Design review of a minibinder against a bacterial DUF1801 domain-containing protein

Target sequence: MDIFAKVTKREAVLWGSSIIGYGRYCYQTADKKTHQFMRTGFSPRKQNLALYIMVGFNEFEEQLQQLGKYKTGKSCLYINKLSDVDQHVLSKLIQQSFDEMARRYPIDV

Starting binder sequence: GPPEDPQEVFDAKMKKAEEVAEEMKEENPDVSEEEIENVVNKITDEAVDIHMDEVDKLFEEQQ

All structures and binding outcomes here are computed predictions, and none has been checked by experiment.

Trial 1. The F59W variant is set against the incumbent, here the starting design, and its predicted binding is indistinguishable. F59, on the binder's second helix, packs against target Y27, Y105 and P106. Tryptophan keeps Y105 and P106 but leaves Y27, while binder D5 gains a hydrogen bond to target H35 and binder M14 reaches target G16. The larger ring appears to fit without adding anything overall.

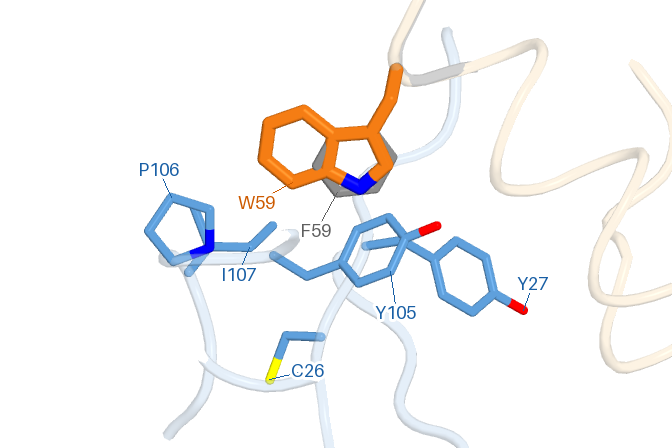
F59W beside target Y27, Y105 and P106, with the old side chain gray, the new one orange and target residues blue. Here and below, any dashes link polar atoms that lie close in one sampled model; the discussion ignores those that don't recur across predictions.

Trial 2. For K16R, the prediction is no change in affinity. Neither lysine nor arginine at this first-helix position makes lasting contact with the target, so exchanging one positive charge for another has little to act on.

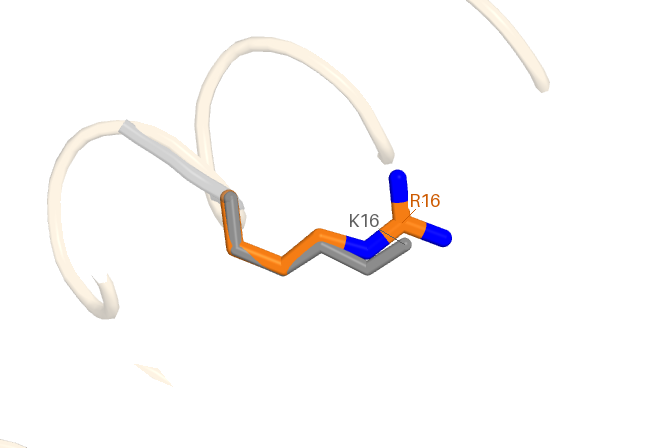
K16R, with no target residue near enough to draw.

Trial 3. The modelled binding outcome for D5E, compared with the incumbent, is a wash. D5, in the binder's N-terminal loop, only grazes target T29 and H35, and the longer glutamate finds no stable partner. Binder H51 moves its hydrogen bond from target Y27 to Y25, and binder D49 gains one to the backbone of target S75, with no net benefit.

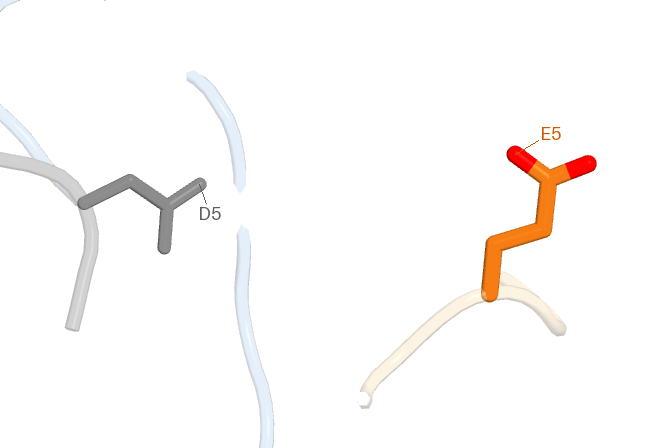
D5E, with the old binder overlaid on the new pose and no target residue near enough to draw.

Trial 4. Set against the incumbent, F59Y is predicted to bind about equally well. Tyrosine preserves the packing on target Y27, Y105 and P106 and adds a hydrogen bond to the backbone of target C26. Binder M14 also gains packing, while binder E4 approaches the like-charged target D31. Taken with F59W, this suggests that any of these aromatic rings will serve.

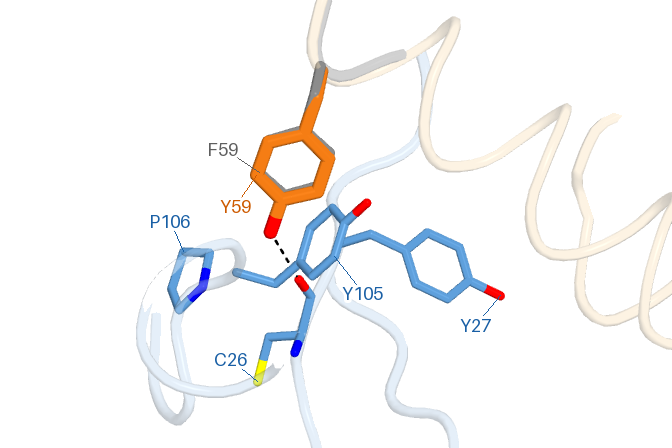
F59Y beside target C26, Y27, Y105 and P106.

Trial 5. For D11F, the prediction is a large gain of affinity. D11, on the first helix, has no persistent target contact, whereas phenylalanine packs on target W15 and G16. It probably extends the hydrophobic patch begun by binder F10, since tryptophan offers a broad face and glycine leaves room for a ring. Binder D5 also gains a hydrogen bond to target H35, and binder Q7 one to the backbone of target Q36. D11F is carried forward as the incumbent.

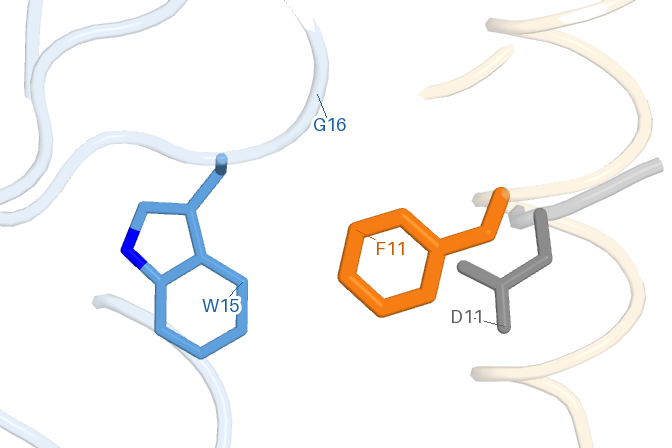
D11F beside target W15 and G16.

Trial 6. The computed binding outcome for V48Y is a large loss relative to the incumbent. V48, midway along the second helix, packs on target Y52 and M54. Tyrosine additionally touches target F37, M38 and S75, but binder H51 loses its hydrogen bond to target Y27 and binder M52 loses target Y105. The ring is likely too bulky for this site and disturbs the seating of its neighbors.

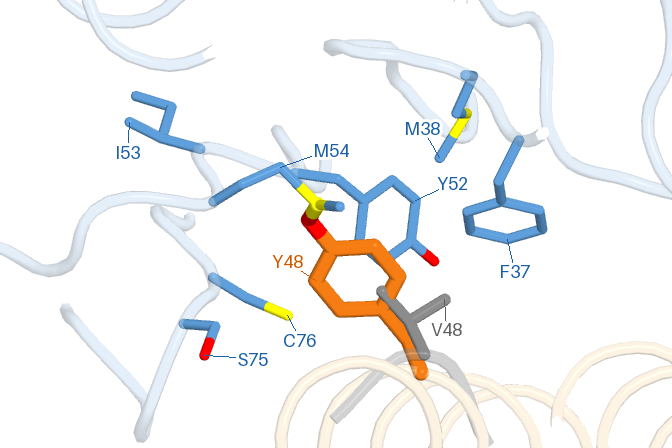
V48Y among target F37, M38, Y52, M54 and S75.

Trial 7. The E34N variant is compared with the incumbent, and its modelled binding is much the same. E34, on the second helix, packs on target Q47 and hydrogen-bonds to it. Asparagine keeps only the hydrogen bond, which suggests that neither the charge nor the extra length matters much against this neutral amide.

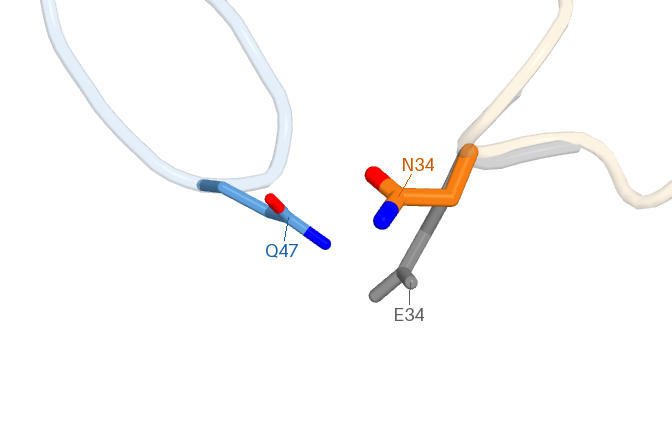
E34N beside target Q47.

Trial 8. M52R brings no predicted change in affinity. M52, on the second helix, packs on target Y25, M54 and Y105. Arginine leaves the tyrosines but stays on M54 and hydrogen-bonds to its backbone, and binder E4 again nears target D31. The new polar contact may offset the lost hydrophobic packing.

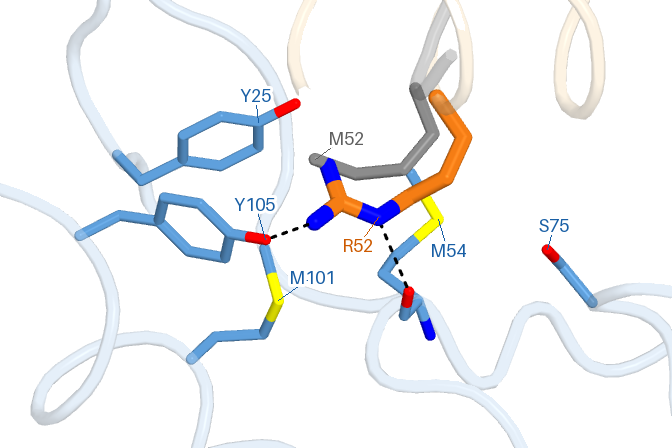
M52R beside target Y25, M54 and Y105.

Trial 9. With the incumbent as the reference, the predicted binding outcome for P6F is a large loss. Proline and phenylalanine both pack on target Y27, and the approach of binder E4 to target D31 also occurs in neutral trials, so the contacts do not explain the drop. Proline may help by fixing the backbone at the start of the first helix.

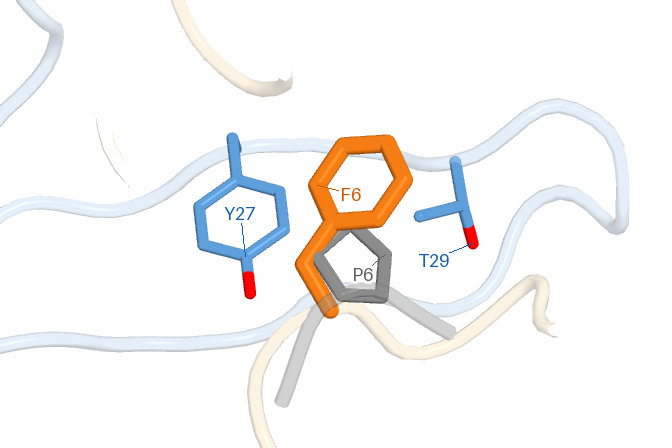
P6F beside target Y27 and T29.

Trial 10. Set against the incumbent, D5L is predicted to bind less well. In the incumbent, loop residue D5 hydrogen-bonds to target Y27 and H35. Leucine packs on target T29 and H35, but its side chain cannot accept hydrogen bonds. That loss seems to outweigh the new contacts of binder H51 with target Y25 and binder V55 with target Y105.

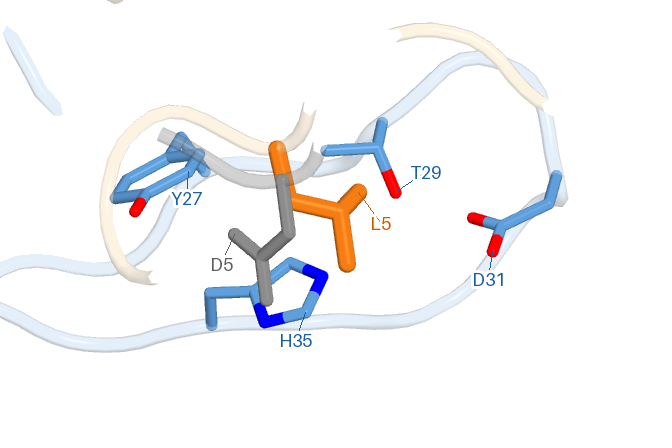
D5L beside target Y27, T29, D31 and H35.

Trial 11. For Q62S, the prediction is a loss of affinity. Q62, at the end of the second helix, hydrogen-bonds to the backbone of target Q28, while serine makes no lasting contact. Serine is polar too, but is probably too short to reach the target strand.

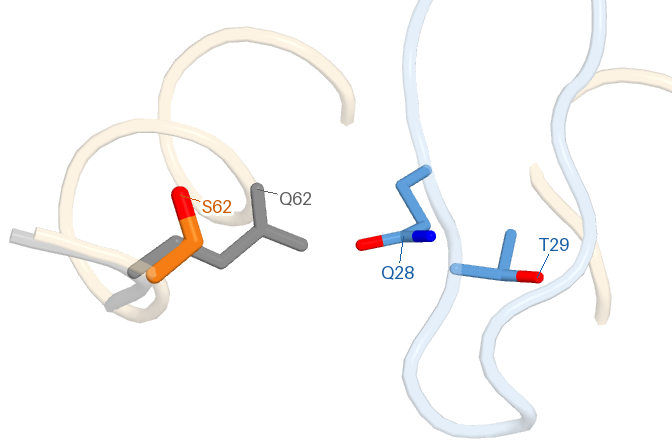
Q62S beside target Q28 and T29.

Trial 12. The modelled binding outcome for E37R, compared with the incumbent, is a loss. E37, on the second helix, packs on target K46. Arginine still does so but places a positive charge beside the lysine, and binder E34 stops packing on target Q47. Charge repulsion is the likely cause.

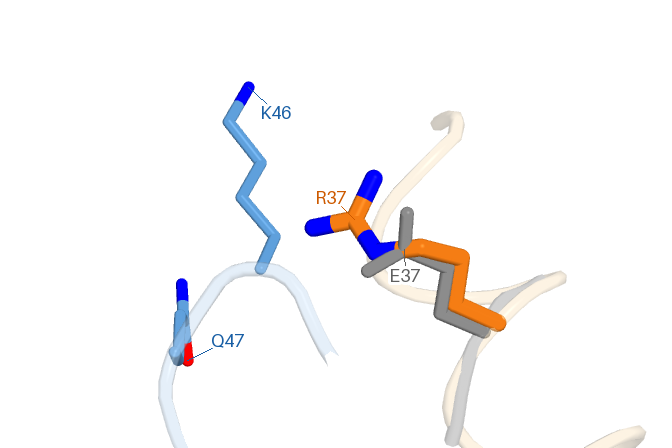
E37R beside target K46 and Q47.

Trial 13. The K25R variant is set against the incumbent, and the two are indistinguishable in predicted binding. Like position 16, this first-helix site does not engage the target with either side chain, so a conservative swap would be expected to matter little.

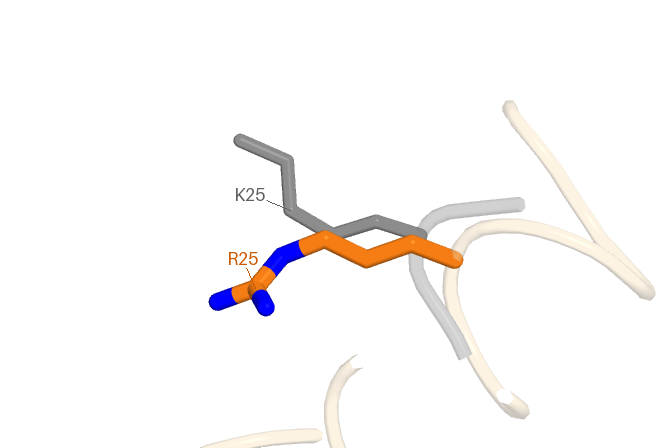
K25R, with no target residue near enough to draw.

Trial 14. For Q7N, the prediction is a gain of affinity. Q7, early in the first helix, hydrogen-bonds through its backbone to target Y27 and also bonds to the backbone of target Q36. Asparagine keeps these and adds side-chain hydrogen bonding and packing with Y27. Binder D5 gains packing on target T29, although binder H51 leaves target Y27 and binder M52 leaves target Y25. The shorter amide appears better placed between Y27 and Q36. Q7N is carried forward, making D11F+Q7N the incumbent.

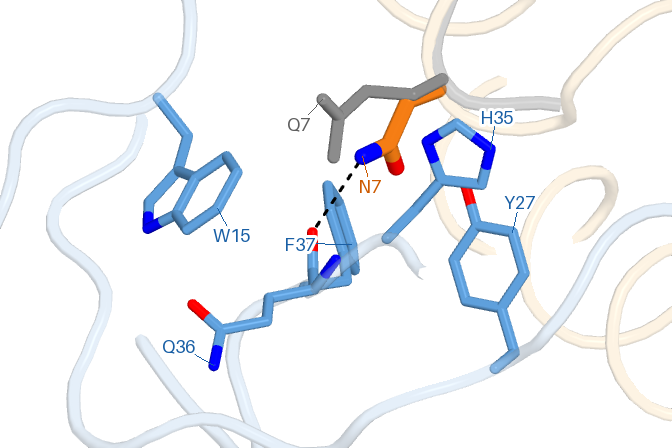
Q7N among target W15, Y27, H35, Q36 and F37.

Trial 15. The computed binding outcome for D5H is a loss relative to the incumbent. Histidine still packs on target H35 but gives up aspartate's hydrogen bonds to target Y27 and H35 and its packing on target T29. With D5L, this points to a preference for a carboxylate here. The neutral D5E fits that reading, though it comes from a design in which D5 is hardly engaged.

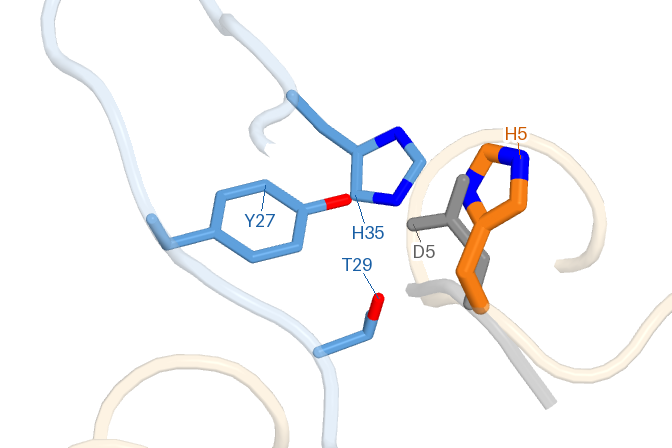
D5H beside target Y27, T29 and H35.

Trial 16. Set against the incumbent, N7R is predicted to bind far less well. Arginine keeps the backbone-mediated bonds with target Y27 and Q36 but loses asparagine's side-chain contacts with Y27. It packs on target W15 instead and brings its charge close to target R24. Binder H51 and M52 regain their packing on target Y27 and Y25, yet repulsion and excess length probably dominate.

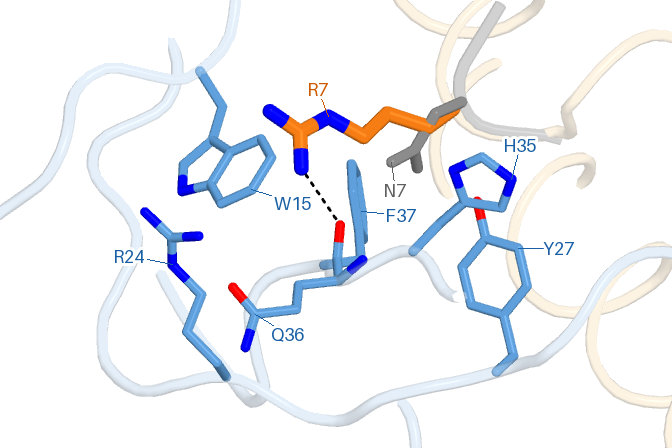
N7R among target W15, R24, Y27 and Q36.

Trial 17. For T44W, the prediction is a large loss of affinity. T44, on the second helix, packs on target I19. Tryptophan lies against target S18 and S43 instead, and binder N41 loses its hydrogen bond to target R45, although binder H51 returns to target Y27. The indole seems too large for threonine's place and ends up on a more polar surface.

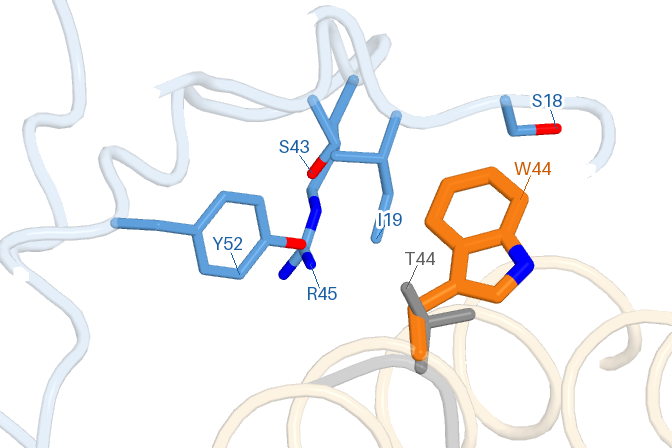
T44W among target S18, I19, S43 and R45.

Trial 18. The modelled binding outcome for D53E, compared with the incumbent, is a wash. D53, on the second helix, forms a salt bridge with target K74. Glutamate keeps it and adds some packing, so the flexible lysine apparently accommodates either length.

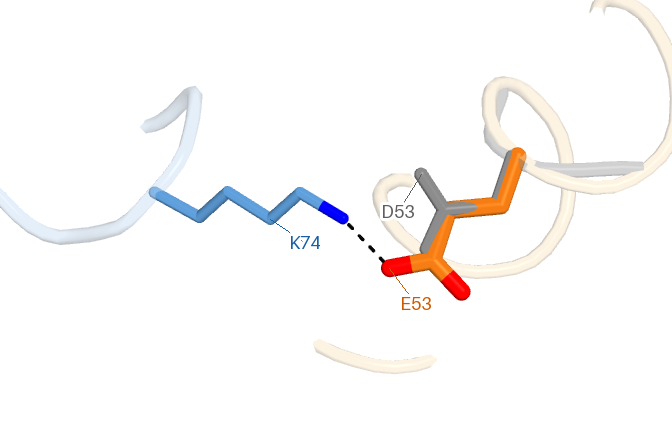
D53E beside target K74.

The best design overall is D11F+Q7N, with a confidently modelled interface and predicted binding far better than the start.

Final binder sequence: GPPEDPNEVFFAKMKKAEEVAEEMKEENPDVSEEEIENVVNKITDEAVDIHMDEVDKLFEEQQ

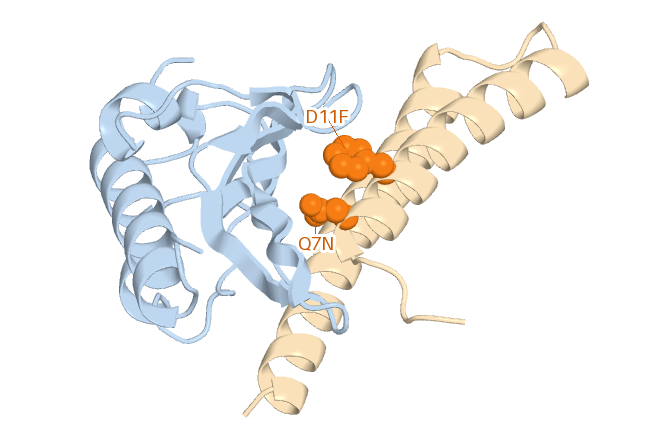
The final complex, with the target pale blue, the binder pale orange and the side chains changed by D11F+Q7N as orange spheres.

On the binder's first helix, the predictions favor aromatic cover for target W15, G16, I19 and F37, supplied by F10 and F11. Around target Y27, H35 and Q36 they favor compact side chains in the binder: aspartate at 5, proline at 6 and asparagine at 7.

On the second helix they favor small side chains at 44 and 48, against target I19, Y52 and M54, an aromatic ring at 59 against target Y105 and P106, and glutamine's reach at 62. Binder E37, D45, D49 and D53 face the basic target residues K46, R45 and K74. Binder D45 also hydrogen-bonds to target Y52 and Y78, and binder V55 and L58 pack on target Y27, though these three positions are untested. Binder positions 16, 25, 34, 52 and 53 tolerate the substitutions tried.

The predictions argue against large rings at binder positions 6, 44 and 48, positive charge near target R24 or K46, and giving up the hydrogen bonds of binder D5 or Q62. Added bulk is favored where it covers an available hydrophobic surface, as at position 11, and disfavored where a small residue already fits.